A nanobody against a Hydrogenovibrio phage tail assembly protein

The target was a phage tail assembly protein from Hydrogenovibrio, or possibly one domain of it, and the binder was a nanobody (VHH). Every structure and every effect described here was computed rather than measured.

Target sequence: MDGATELKELKYRRPLANDLIAMDEHEGHMNRTKVMICQLTDLPPDVIGSMDGKDFLDFGEILQGFLA

Starting nanobody: QVQLVESGGGLVQPGGSLRLSCAASGSIFSIIDMGWYRQAPGKQRELVAHISSGGSTDYADSVKGRFTISRDNAKNTVYLQMNSLKPEDTAVYYCNEAELGRLSSGRRLLYDLDSWGQGTQVTVSS

A model of the two together, with the target as the first chain:
């Protein structure tokens, strides 16, 4: 099983311009956050969508530090 | 710009010990979290030991109880004491910054760095 809810550790890379462009093709803060997480972790959308909701929000806040 | 030089690797028999050193230069070492990583052939690089700027430590399950990370901020140096070495510990070992986050579930979040040194080879074989 390689779902995000079973992983003890997630690795992510620094955002690139193309990651930001891909995010801009979507609307809604939560949907954009999901797109960014998928791009940076290289995990499928359904895996990220099954994350614990608080974990998802925590990860989103960490990523805001790169985009602010 | 931080330069990191790993040293102390070598060939040891199973059950043996090695101490790795990581000398940092050109940055404020005392305020950054540091880690030791390893990469075996055909595998992804993994964080095996983490030490915060304040001295708190964390270890991968595979090395817990056998490896000890420490830091000497006066010398800008991080150490990894490796005891009871096993053949599966064979890898190139790297030191680097280690931005390790924790999500509410306890899950770890590791920032994947762009720049790495040459590392130091550790080989455990009889």
């Amino acid at each position: 099983m390689d779902g995000a809810t079973e992983l003890k550790e997630l690795k992510y890379r620094r955002p690139l311009a193309n990651d930001l462009i891909a995010m801009d093709e979507h609307e809604g803060h939560m949907n954009r956050t999901k797109v960014m997480i998928c791009q940076l972790t290289d995990l499928p959308p359904d895996v990220i969508g099954s994350m614990d909701g608080k974990d998802f929000l925590d990860f989103g806040e960490i990523l805001q530090g790169f985009l602010a | 710009q931080v330069q990191l030089v790993e040293s102390g690797g070598g060939l040891v028999q199973p059950g043996g010990s090695l101490r790795l050193s990581c000398a940092a230069s050109g940055s404020i070492f005392s305020i950054i979290d540091m880690g030791w990583y390893r990469q075996a052939p055909g595998k992804q690089r993994e964080l095996v030991a983490h030490i915060s700027s304040g001295g708190s430590t964390d270890y991968a399950d595979s090395v817990k109880g056998r490896f000890t990370i420490s830091r000497d901020n006066a010398k800008n140096t991080v150490y990894l004491q490796m005891n009871s070495l096993k053949p599966e510990d064979t890898a190139v070992y790297y030191c680097n910054e280690a931005e390790l986050g924790r999500l509410s579930s306890g899950r770890r979040l590791l920032y994947d760095l762009d720049s790495w040194g040459q590392g130091t080879q550790v080989t455990v074989s009889s």

Residues are numbered sequentially along each chain, not by an antibody scheme. The site combined a target strand, K8 to R13, with loop residues L7, R14, P15, M51 and D52 and helical residues K54, D55, D58, F59, I62 and F66. In the starting model, the binder's CDR3 paired with that strand through the backbone of R108, L110 and D112, while L103 to S105 lay against the helical patch. Binder framework residue R45 also made a backbone hydrogen bond to target K11. The starting nanobody was the first running best.

Trial 1. For the binder carrying L103→P, association with the target was predicted to be disfavored relative to the running best. This CDR3 leucine had rested against target D55 and D58, and the proline variant could not be placed with confidence. Proline restricts the backbone, which may have disturbed the neighboring hydrogen bonds to those aspartates. The mutation was dropped.

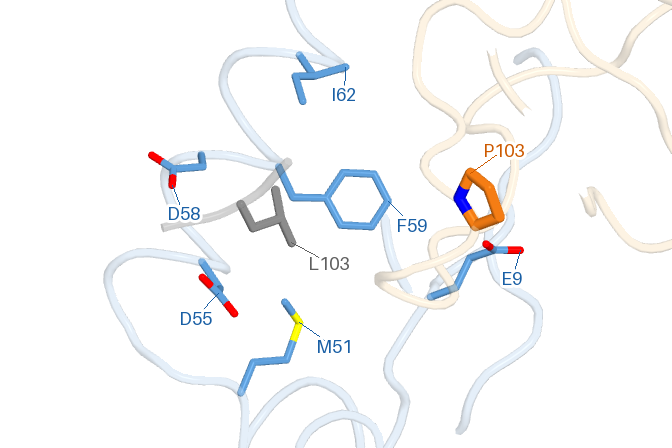
L103→P laid onto the earlier design's pose near target D55, D58 and F59, with the old side chain gray, the new one orange and target residues blue. Only one of the repeated predictions is pictured each time, with dashes for its possible hydrogen bonds; a bond that most other predictions lack is treated as absent in the text.

Trial 2. The CDR3 mutations S104→W, Y111→M and D114→G together seemed to help predicted binding. Binder W104 gave up the serine's side-chain hydrogen bond to target D58, but kept the backbone bonds to D55 and D58 and lay across D52 as well as K54. Binder M111 still touched target Y12, R14 and F66, although the tyrosine's contact with R13 and hydrogen bond to R14 were gone. Position 114 had no steady contact either way. A broad ring and a flexible nonpolar chain may have fitted these surfaces better, but no single mutation could be credited. All three entered the running best.

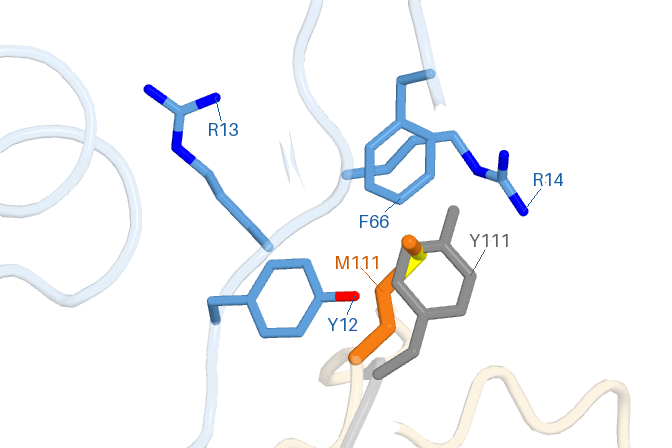
Y111→M beside target Y12, R13, R14 and F66.

Trial 3. With W104→S and M111→A, predicted affinity went down sharply, and the binder's position became uncertain. Both mutations shrank a contacting side chain, the first over target D52 and K54, the second against Y12, R14 and F66. Lost surface coverage was a plausible cause, though this trial could not apportion it. Neither was kept.

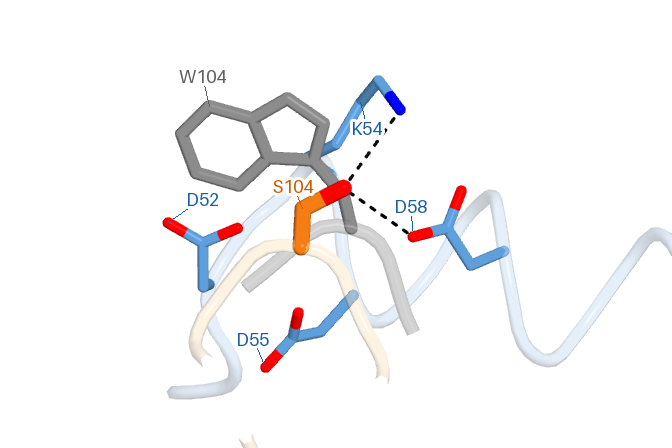
W104→S beside target D52, K54, D55 and D58.

Trial 4. The E99→K, L103→D and R107→Y variant's computed affinity decreased greatly, and no reliable complex emerged. In the binder's CDR3, E99 had only grazed target Y12 and F66, L103 had touched D55, D58 and F59, and R107 had lain along L7 to L10, hydrogen bonding to the backbone of A4 and L7. An aspartate beside the target's aspartates could have been repelled, and tyrosine could hardly reproduce the arginine's bonds. The set was discarded with the cause unresolved.

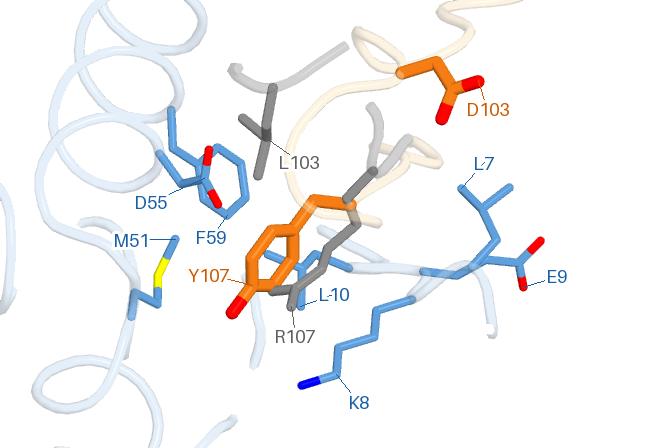
R107→Y and L103→D near target L7 to L10, D55 and F59.

Trial 5. With R102→L, L103→W and L109→Y, the binder's modelled hold on the target loosened markedly, leaving no dependable pose. Binder R102 had just brushed target I62 and L103 had lain on the helical patch, while L109 had nestled among L10, Y12, F59 and I62. That hydrophobic cluster suited a leucine, and two new aromatic rings may have crowded it and the adjoining helix. None of these mutations was retained.

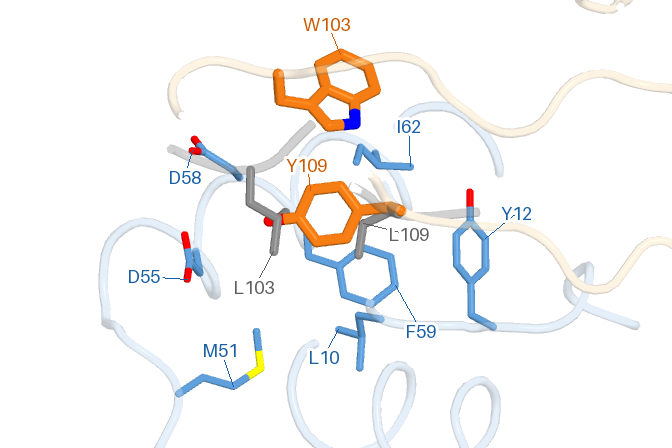
L109→Y and L103→W among target L10, Y12, D55, D58, F59 and I62.

Trial 6. With W104→Y and L109→F, the predicted association seemed to deteriorate badly, and the model could not settle on a placement. Tyrosine offered a smaller ring to target D52 and K54. Phenylalanine kept binder position 109 nonpolar but was bulkier and flatter than leucine, so shape may have mattered in the cluster around target L10 and F59. Either mutation could have been responsible, and both were dropped.

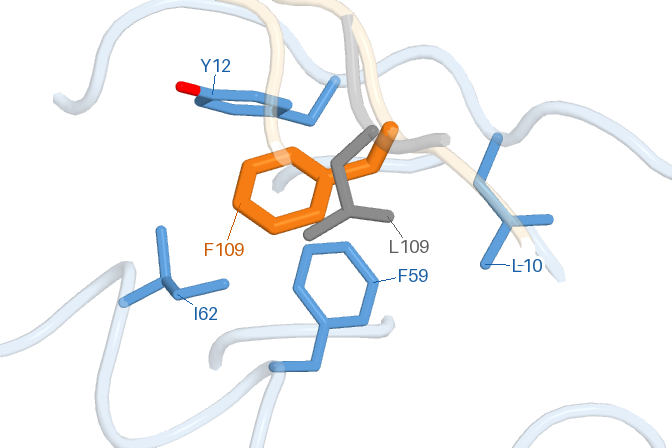
L109→F among target L10, Y12, F59 and I62.

Trial 7. For the binder carrying W104→M and L110→M, association was strongly disfavored in the prediction, with no trustworthy pose. Binder L110 had leaned on target E9 and paired its backbone with L10 and Y12. Methionine could in principle keep those bonds, so the loss might have reflected poorer side-chain fit there, or removal of the ring over target D52 and K54. The running best stayed unchanged.

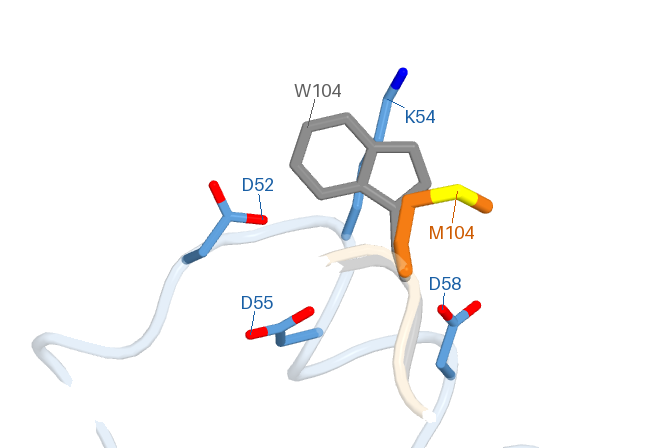
W104→M beside target D52, K54, D55 and D58.

Trial 8. M111→A, made alone, seemed to hurt predicted binding severely, and the complex was no longer well defined. Alanine's methyl group was presumably too short to cover target Y12, R14 and F66 as methionine had. This mutation was thus enough to account for the loss in trial 3, whatever the serine had contributed. Methionine was kept.

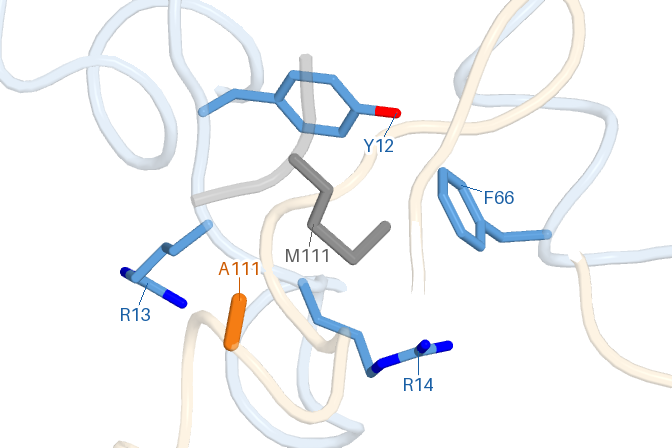
M111→A laid onto the earlier design's pose beside target Y12, R13, R14 and F66.

Trial 9. Predicted affinity for the variant with I31→S in CDR1 and S52→T in CDR2 went up. Neither binder position touched the target steadily before or after, so the contacts did not explain the gain. Both mutations joined the running best.

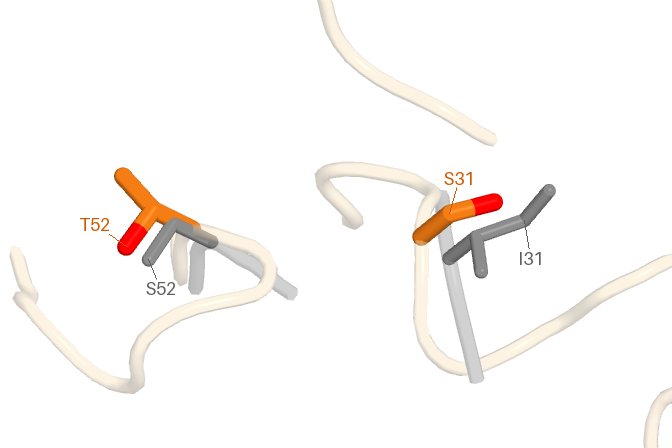
I31→S and S52→T in the binder, with no target residue close enough to be drawn.

Trial 10. The W104→S, R108→I and M111→A variant's expected affinity decreased steeply, and its placement was unreliable. Binder R108 had formed a salt bridge with target E9 and backbone bonds with K8 and L10. Isoleucine could not supply the charge, but the alanine at 111 had already been damaging alone, so the salt bridge's value remained unknown. The variant was set aside.

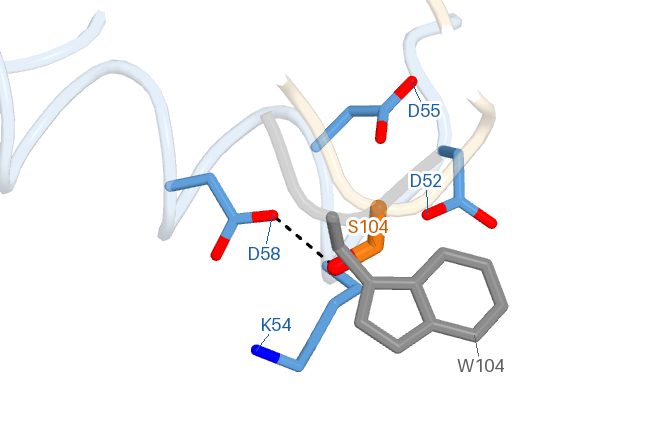
W104→S near target D52, K54, D55 and D58.

Trial 11. With G101→D and W104→Y, the predicted hold on the target loosened greatly, and no convincing arrangement was found. Binder G101 had made only glancing contact with target I62. Aspartate there would have added charge near a nonpolar residue and reduced the loop's freedom, while tyrosine again replaced the larger ring over target D52 and K54. The effects could not be separated, and neither mutation was kept.

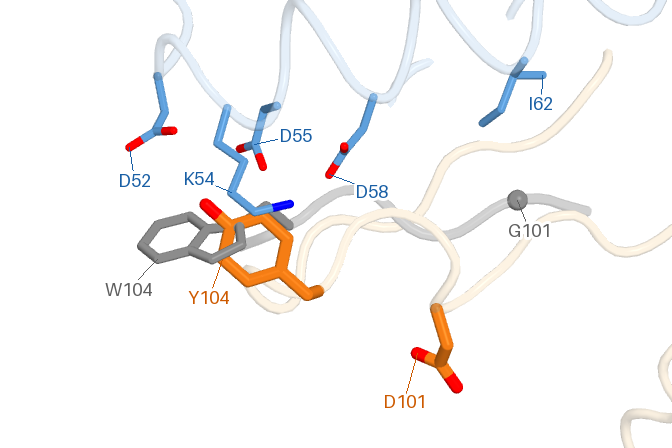
W104→Y and G101→D near target D52, K54, D55, D58 and I62.

Trial 12. With R102→S, the modelled association seemed to deteriorate drastically, and the pose became uncertain. This binder arginine had only skimmed target D58 and I62, so direct contacts explained little. It may have supported the shape of CDR3 or offered a favorable charge near the acidic helix. Arginine stayed.

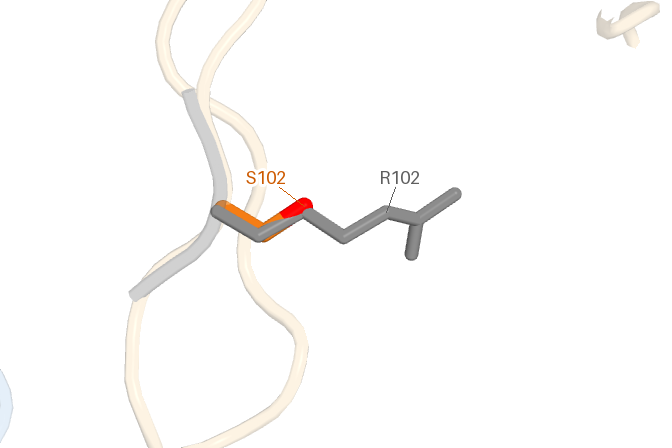
R102→S in the binder, with no target residue near enough to be drawn.

Trial 13. For the binder carrying D112→T, association was predicted to be favored over the running best. The aspartate had engaged target Y12 only through the backbone. Threonine preserved that pairing, added a hydrogen bond to the Y12 backbone and settled against K11 and Y12. Its branched side chain also tends to favor extended strands, which may have steadied the pairing. The mutation was carried forward.

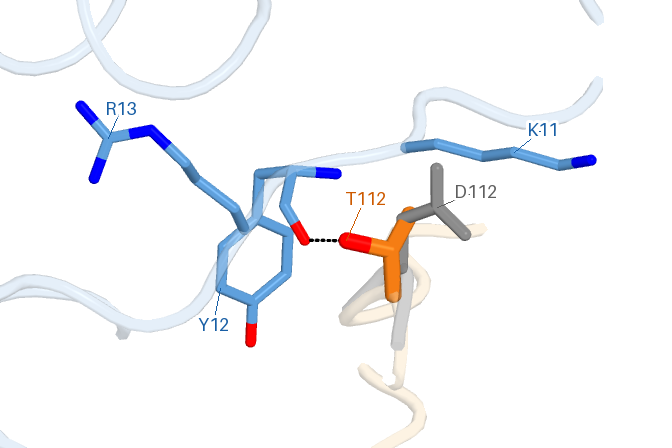
D112→T beside target K11, Y12 and R13.

Trial 14. W104→S with M111→V seemed to hurt predicted binding greatly. Binder S104 recovered its side-chain hydrogen bond to target D58 but lost D52. Binder V111 reached only target Y12, leaving R14 and F66, and a new salt bridge from binder E99 to target R14 did not compensate. The valine's short reach echoed the alanine result, although the serine may have shared the cost. Both were dropped.

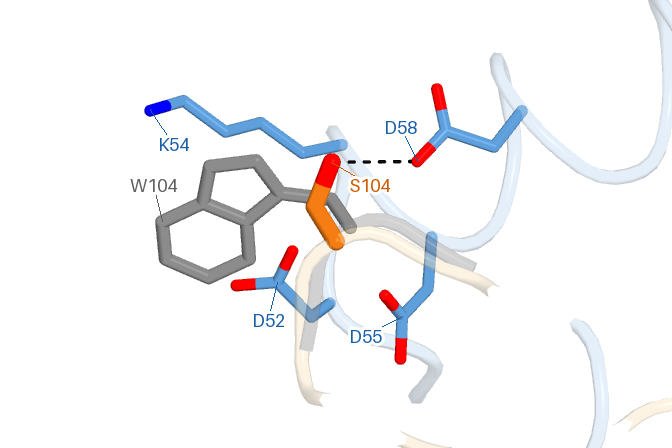
W104→S next to target D52, K54, D55 and D58.

Trial 15. Predicted affinity for the S105→K variant went far down, and the binder could not be positioned reliably. This CDR3 serine had hydrogen bonded to target D55 through both backbone and side chain. Lysine offered a complementary charge, but was probably too long to reproduce that close geometry. Serine was retained.

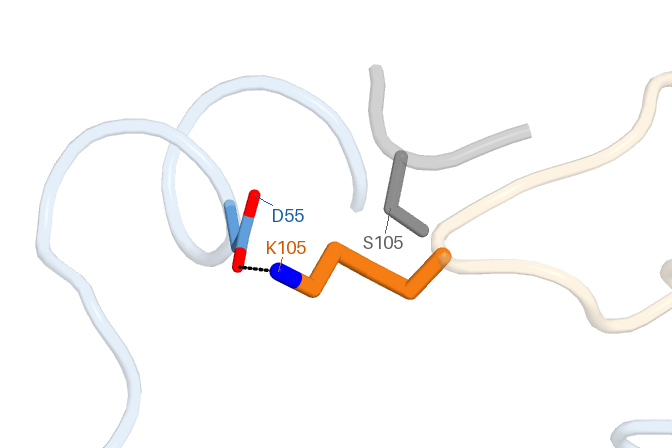
S105→K beside target D55.

Trial 16. The L103→A and R107→L variant's computed affinity increased. Binder A103 touched only target D55, giving up D58 and F59. Binder L107 lacked the arginine's hydrogen bonds to the backbone of target A4, T5 and L7, and instead lay against K8, E9, L10 and D55. Further along, binder E97 gained a salt bridge with target R14, L110 met K11, and T112 gained a backbone bond to R14. Meanwhile binder L109 lost target Y12, and T112 lost K11 and its extra bond to Y12. These scattered changes suggested that the loop had reseated. The pair entered the running best.

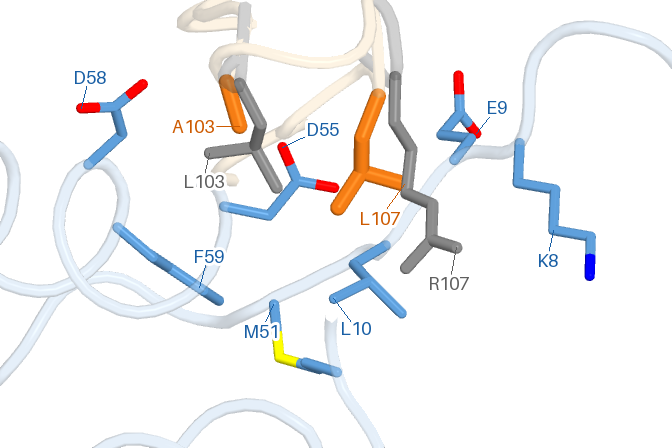
R107→L and L103→A near target K8, E9, L10, D55, D58 and F59.

Trial 17. With L107→R, the modelled hold on the target loosened sharply, and no credible pose remained. The binder's leucine had bridged target K8 to L10 and D55. Arginine had been accommodated earlier alongside binder L103, so the two positions appeared coupled: with alanine at 103, the loop may have needed leucine's nonpolar bulk at 107. The reversion was not kept.

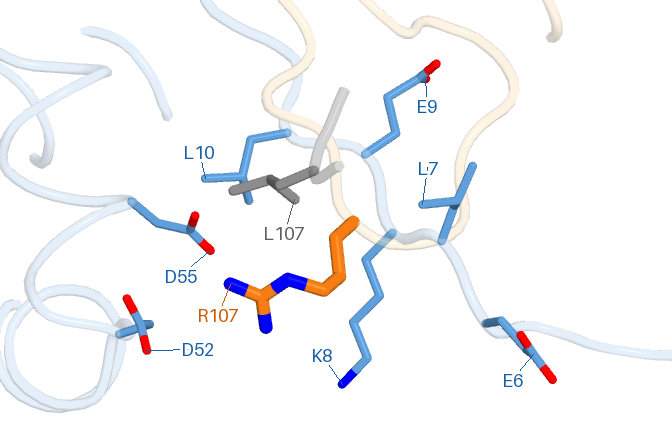
L107→R laid onto the earlier design's pose near target K8, E9, L10 and D55.

The best design overall came from trial 16 and carried I31→S, S52→T, L103→A, S104→W, R107→L, Y111→M, D112→T and D114→G. Its interface was modelled with confidence, and its predicted binding was far better than that of the starting nanobody.

Final nanobody: QVQLVESGGGLVQPGGSLRLSCAASGSIFSSIDMGWYRQAPGKQRELVAHITSGGSTDYADSVKGRFTISRDNAKNTVYLQMNSLKPEDTAVYYCNEAELGRAWSGLRLLMTLGSWGQGTQVTVSS

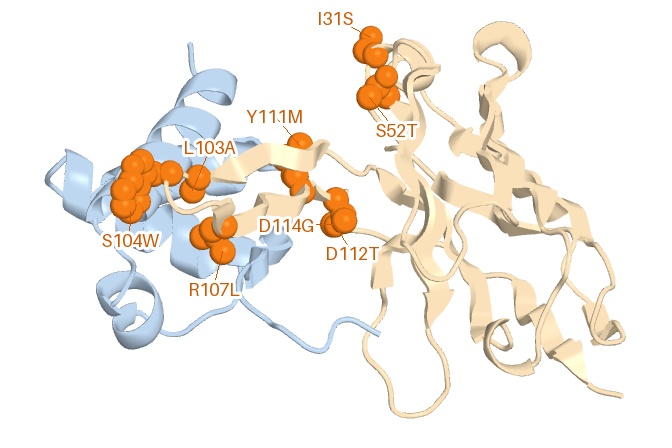
The whole final complex, with the target pale blue, the binder pale orange and side chains that differ from the start shown as orange spheres.

The predictions favored a CDR3 that paired with the target strand through the backbone of binder positions 108, 110 and 112 while also covering the helical patch. Single mutations supported a long side chain such as methionine at 111 against target Y12, R14 and F66, a small hydrogen-bonding serine at 105 against D55, threonine over aspartate at 112, arginine at 102, and leucine at 107 when 103 was alanine. Less certainly, since they were changed only in combinations, the models favored tryptophan at 104 over target D52 and K54, arginine at 108 beside E9, leucine at 109 against L10 and F59, and leucine at 110. The changes to avoid were a short side chain at 111, lysine at 105, serine at 102, proline at 103, arginine at 107 together with alanine at 103, and possibly an aromatic ring at 109 or an acid at 103.